User: Here is a ketosteroid isomerase-like protein from Actinomycetes and a nanobody designed against it.

Target: MSGGIEAVADRFFAAVSTGDVETLEAIYRDDVAVWHNYDDVSQSKAESIRLLGWLTRKVGPLNYVEVRRLVLADGFIQQHVVEVAAAAGDPIRMPAMLRVYCDAEQVSRIEEYVDPTPINSLIPAT

Starting nanobody: EVQLVESGGGLVQPGGSLRLSCAASGRSISFLSLAWYRQAPGKGRELVAGISPLEDTGYADSVKGRFTISRDNAKNTLYLQMNSLRPEDTAVYYCAAFVGLFPKILQPGARLFHYWGQGTLVTVSS

This is the structural model for those sequences.
Amino acid sequence: MSGGIEAVADRFFAAVSTGDVETLEAIYRDDVAVWHNYDDVSQSKAESIRLLGWLTRKVGPLNYVEVRRLVLADGFIQQHVVEVAAAAGDPIRMPAMLRVYCDAEQVSRIEEYVDPTPINSLIPAT
Amino acid sequence: EVQLVESGGGLVQPGGSLRLSCAASGRSISFLSLAWYRQAPGKGRELVAGISPLEDTGYADSVKGRFTISRDNAKNTLYLQMNSLRPEDTAVYYCAAFVGLFPKILQPGARLFHYWGQGTLVTVSS
């Protein structure tokens, strides 16, 4: 059970990291809801996959570092830092916390707490 | 921090056209959801049109078919083309930006938008 949840978590973040749409299609339940603290609006499966594919095309891979995961009976909680390479200087860093609802096969809900504003610095002002 | 400055408002006769511009500075608009809101005298602000970072658009029913929202990320500018103007379109028009990354554009309430311009007055009368 927990080994299956760990495997789903690993596969999920690897897929998100590179915008692997085919894997995300398989991992997400058709009725998945993806929620973020900053808009209080749930994205559907199609909306989430489209956004993640677009984001990784725009900024490249999302690297997950400083990972701390707590496995639960119905999913997991993960704290991490999302790092994105910048054209110059240090990577952009976005600390985040997620509560993910999943079984050993598929994700049914994501609640992500993050401040996404640092991503804007990847494209210079002016 | 994003600063937004609207221009292009003015006095126009019913049936006429105006093009509003919103120049952004401080940050690229490439990852921002952007919207036009308006406020008529004695009324609350209402959403007119929105455009996502993925360029999905949405319109209030009252302006569909007459107004077109667009963005030019290279010029860091948001536009609103207003055709077939009516007296009820008279309002102060505001440009607004939200930093959340999501594909839904007609969001609940103006509370999601953290950055606002000063407004530009559009008057439609004989």

How does the nanobody sit?

Advisor: Its CDR1 lies against the target's helices, with F31 touching target W54, K58, V59, I119, N120 and I123. CDR2 packs around target W54, and its D56 forms a salt bridge with target R50. CDR3 sets L101 among target L51, L55 and I119, covers target Y38 and D39, and pairs K104 with target E47. Numbering is sequential along each chain, without an antibody scheme.

All structures and outcomes here are computed, so real binding may differ.

User: Does G100L improve binding to the target?

Advisor: No, it is predicted to weaken binding. This CDR3 glycine grazes target Y38 and P116, while leucine packs against Y38. New contacts also appear elsewhere, so contacts alone don't explain the loss. Perhaps the loop needs glycine's small size or flexibility. The starting design remains the baseline.

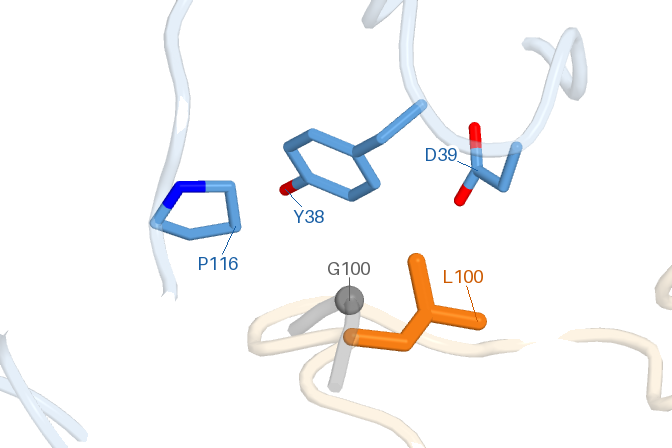
G100L near target Y38, D39 and P116, with the old side chain gray, the new one orange and target residues blue. The close-ups each come from a single predicted structure, whose polar contacts are dashed; some don't hold up in repeat predictions, and the text doesn't count them.

User: I'm thinking about F98M, L101F and K104R together. Worth it?

Advisor: Not for binding; no change is expected. In CDR3, methionine loses F98's contacts with target Y38 and D39. F101 gains target W54 but gives up L55 and a backbone hydrogen bond to Y38. Arginine, positive like lysine, keeps the salt bridge to target E47. These effects may offset one another, and the baseline stays.

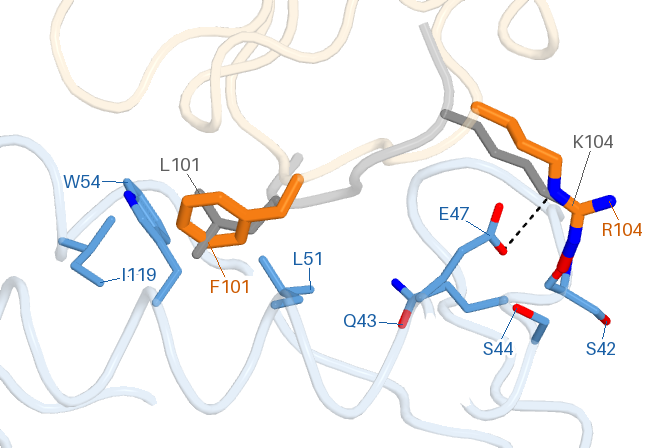
L101F and K104R near target S42, E47, L51, W54 and I119.

User: What's the binding verdict on K104Y?

Advisor: Unfavorable: weaker binding is predicted. Tyrosine still touches target V41 and E47, but loses lysine's salt bridge to E47 and hydrogen bond to the S42 backbone. A bulky, rigid ring may fit this polar spot poorly. The baseline keeps lysine.

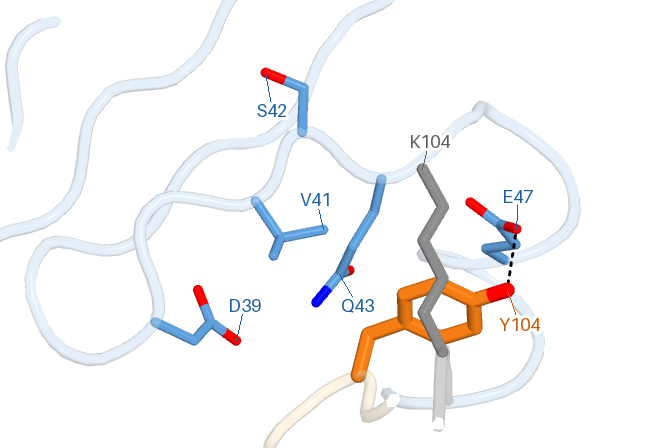
K104Y near target V41, S42, Q43 and E47.

User: Characterize the effect of F102S on binding.

Advisor: Favorable: predicted binding improves. This CDR3 phenylalanine rests against target Y38 and D39, whereas serine hydrogen-bonds to D39. A small hydroxyl probably suits that carboxylate better than a greasy ring. This mutant becomes the baseline.

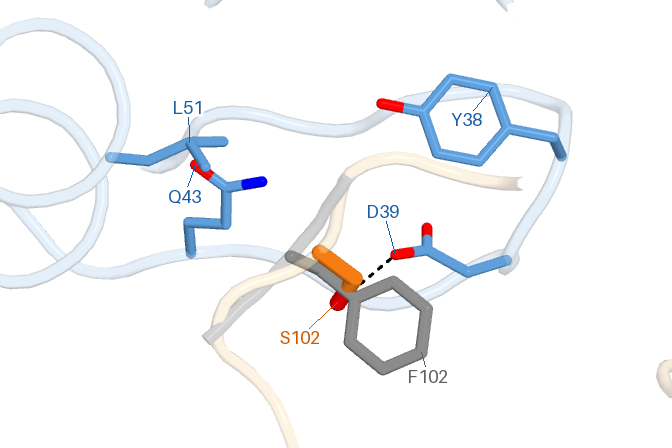
F102S near target Y38, D39, Q43 and L51.

User: Do V99T, L101I and S102K together improve binding?

Advisor: No, modelled binding worsens. T99 only skims the target, as valine does, and I101 trades target L55 for L51. K102 replaces serine's hydrogen bond to target D39 with a salt bridge, while binder F98 loses its contact with D39. Pairing charges guarantees no gain, though no single substitution can be blamed. None is kept.

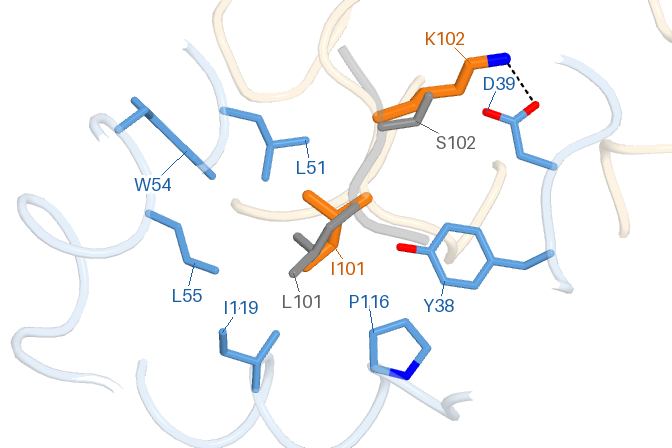
L101I and S102K near target Y38, D39, L51, L55 and I119.

User: Would L112Y be worth making?

Advisor: Not for binding; little change is expected. This CDR3 leucine brushes target Y38 and D39. The larger tyrosine packs against both and reaches D40, but the broader contact brings no evident benefit, so the baseline stands.

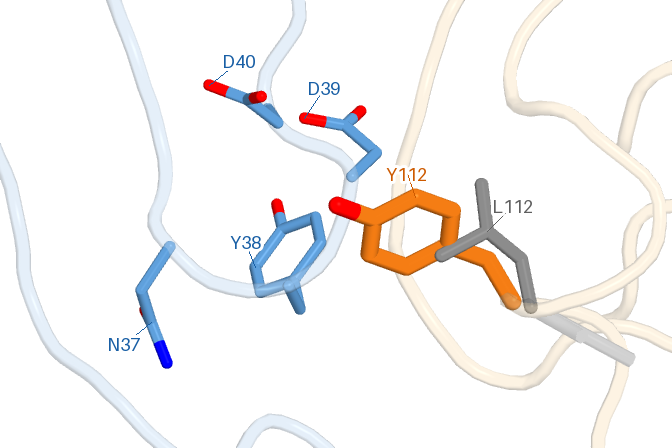
L112Y near target Y38, D39 and D40.

User: What's the verdict on combining L101F, P108I and L112Y?

Advisor: Favorable: stronger binding is predicted. F101 lies against target L51, W54 and I119, giving up leucine's contacts with L55 and P116 and its backbone bond to Y38. I108 reaches target D39, where proline only grazes V41, and Y112 covers target Y38 through D40.

Since L112Y alone is neutral, the gain probably involves the other substitutions or their combination. All three enter the baseline.

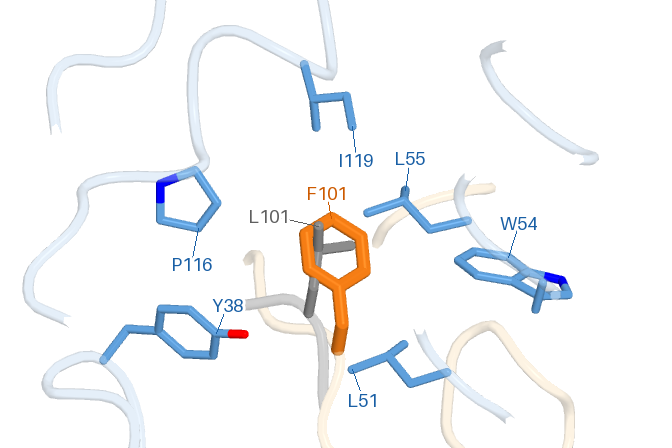
L101F near target L51, W54, L55 and I119.

User: Characterize the combined effect of L54Y, V99M and K104H.

Advisor: Strongly unfavorable: predicted binding falls sharply. In CDR2, Y54 keeps leucine's packing partners but loses a backbone hydrogen bond to target R50. M99 loses valine's contact with target P116. H104 hydrogen-bonds to target E47 but lacks lysine's salt bridge and its bond to target S42. Poorly fitting side chains may add up, though their shares can't be separated. The baseline holds.

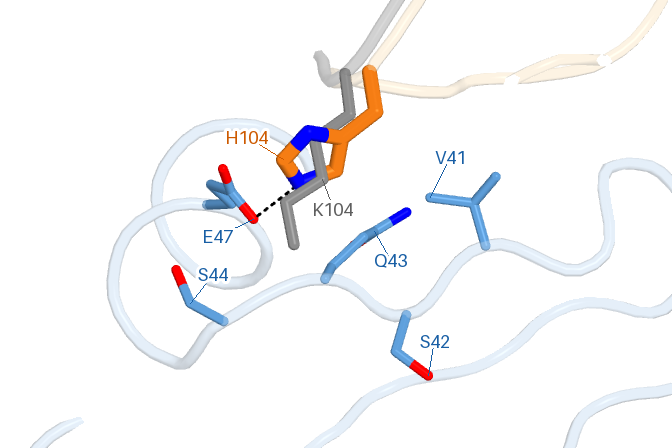
K104H near target V41, S42 and E47.

User: Does a mutant with F98M, A110E and Y112L bind better?

Advisor: No, it is predicted to be roughly neutral. Within CDR3, M98 touches target Y38 as well as D39, while shrinking Y112 to leucine gives up target Y38 and D40. Neither alanine nor glutamate at 110 makes lasting contact. Packing seems merely redistributed, and nothing carries forward.

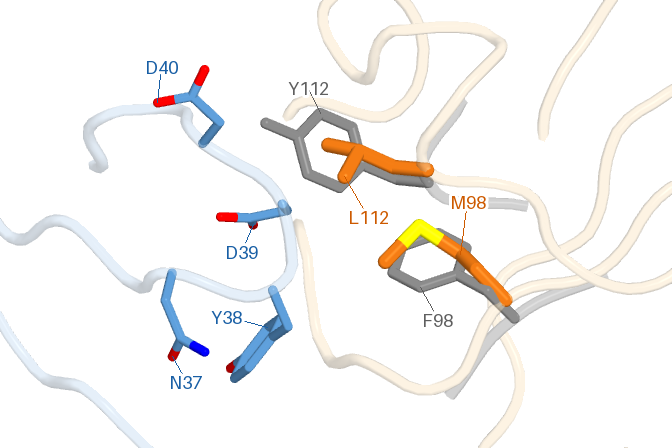
Y112L and F98M near target Y38, D39 and D40.

User: I'm considering Y112R. Worth it?

Advisor: Not for binding; it is expected to stay about level. Arginine keeps contact with target D39 and exchanges tyrosine's packing against Y38 and D40 for a hydrogen bond to the N37 backbone. The position appears to accept quite different chemistries. Tyrosine stays.

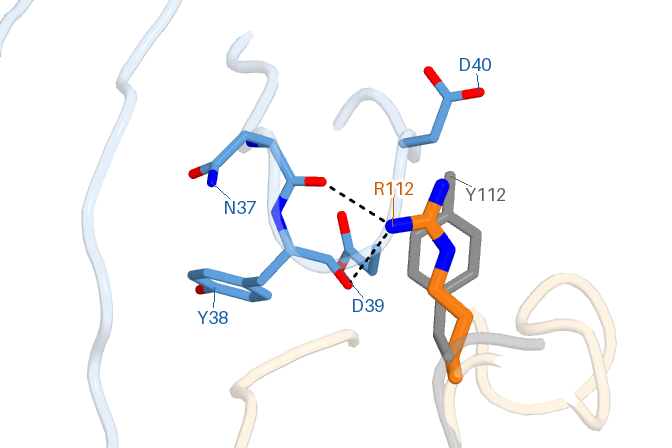
Y112R near target N37, Y38, D39 and D40.

User: What's the binding verdict on R27W?

Advisor: Favorable: computed binding strengthens. This CDR1 arginine touches target N120, while tryptophan spans both T117 and N120. Binder F31 also picks up target L122. The broad, flat ring probably covers this helical surface better than a flexible, charged chain. R27W joins the baseline.

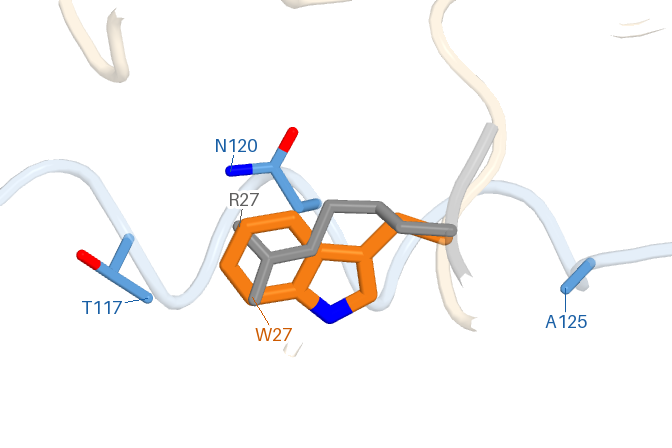
R27W near target T117, N120 and A125.

User: How would you characterize G58N?

Advisor: Neutral: predicted binding is essentially unaltered. Neither glycine nor asparagine at this CDR2 position steadily touches the target, which probably explains the indifference despite small contact gains elsewhere. The baseline keeps glycine.

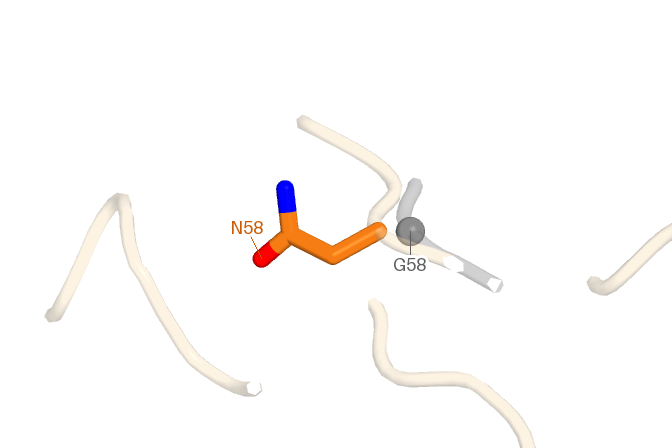
G58N, with no target residue close enough to be drawn.

User: Does F31Y improve binding?

Advisor: No, the prediction is about even. Tyrosine keeps target K58, V59 and I119, adds N120 and hydrogen-bonds to the L122 backbone, but loses W54 and I123. The polar gain may just balance the lost hydrophobic packing. Phenylalanine stays.

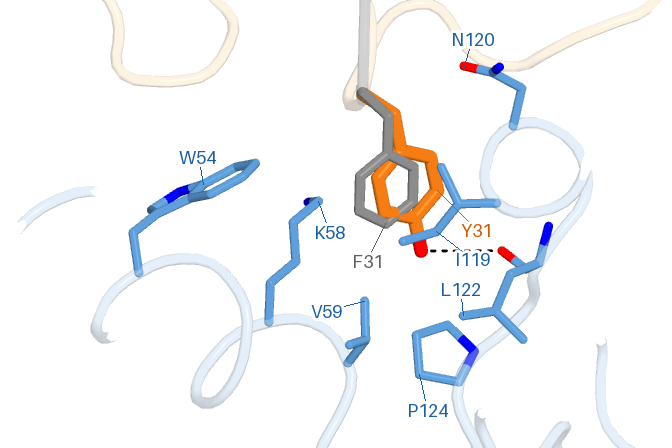
F31Y near target W54, K58, V59, I119 and L122.

User: Is Q107V worth a try?

Advisor: Not for binding; no real change is expected. Glutamine and valine both merely skim target V41 from CDR3, so a more hydrophobic side chain probably has little to bury itself against. The baseline is unchanged.

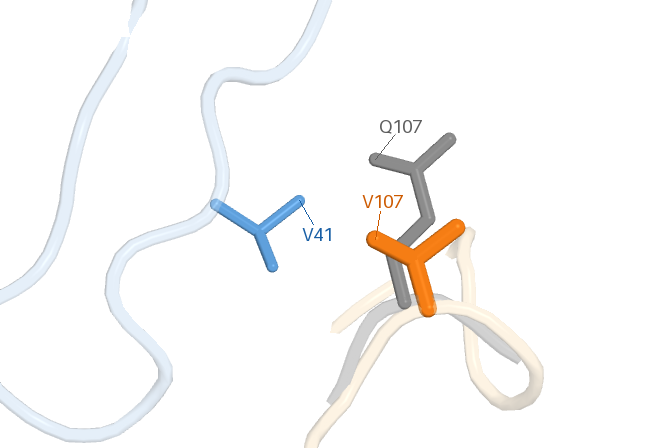
Q107V near target V41.

User: What's the verdict on S30W?

Advisor: Indifferent: modelled binding hardly moves. Tryptophan turns this CDR1 serine's glancing contacts with target K58 and I123 into packing, but binder F31 loses target K58 and L122. The neighboring rings may compete for one surface. Serine stays.

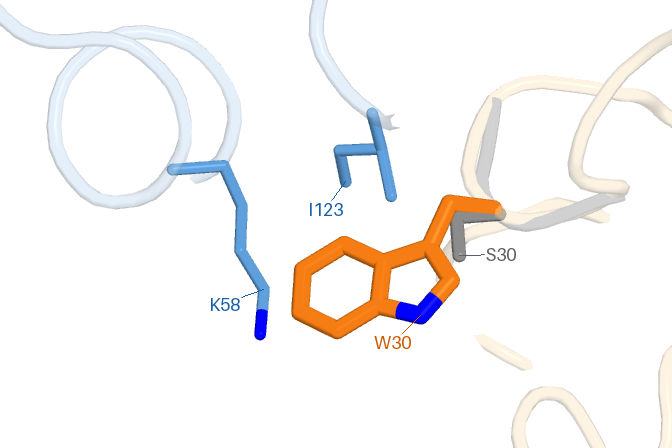
S30W near target K58 and I123.

User: Characterize G26D, K104G and Y112R together.

Advisor: Neutral: predicted binding is about the same, so the baseline stands. In CDR1, G26 grazes target A125 and aspartate finds no steady partner. R112 hydrogen-bonds to the target Y38 backbone and still touches D39. G104 loses all of lysine's contacts, including the salt bridge to target E47.

The contacts don't readily explain this tolerance. Other changes may compensate, or a ring at 104 may cost more than a missing charge.

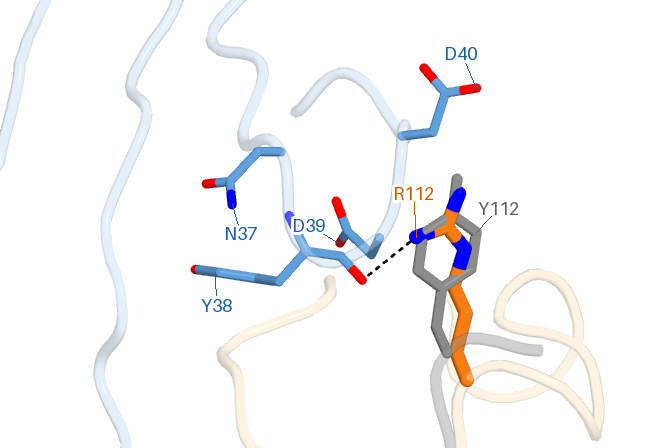
Y112R near target N37, Y38, D39 and D40.

User: Which design ranks best overall?

Advisor: The one carrying R27W, L101F, F102S, P108I and L112Y. It is predicted to bind far better than the start, with a confidently modelled interface.

Its sequence: EVQLVESGGGLVQPGGSLRLSCAASGWSISFLSLAWYRQAPGKGRELVAGISPLEDTGYADSVKGRFTISRDNAKNTLYLQMNSLRPEDTAVYYCAAFVGFSPKILQIGARYFHYWGQGTLVTVSS

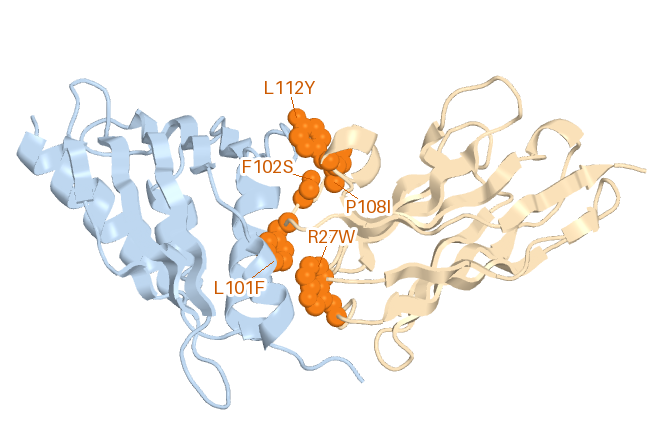
The whole final complex, with the target pale blue, the binder pale orange and side chains that differ from the start as orange spheres.

User: What does this target want from a binder?

Advisor: The predictions favor aromatic side chains against its helices: binder W27 on target T117 and N120, binder F31 across the patch from target W54 to I123, and binder F101 among target L51, W54, L55 and I119. F101's own contribution is not isolated. In CDR2, the best design retains P53 and L54 against target W54, and D56 opposite target R50.

Along the target's loop, they favor a small hydrogen-bonding residue at binder 102 facing target D39, with binder F98, I108 and Y112 packed nearby, although 112 also accepts leucine or arginine. Lysine at binder 104 suits target E47, but its salt bridge may be dispensable.

They argue against leucine at binder 100, phenylalanine at 102 and tyrosine at 104, and less certainly against histidine there. The substitutions at peripheral binder positions 30, 58 and 107 offer no predicted gain.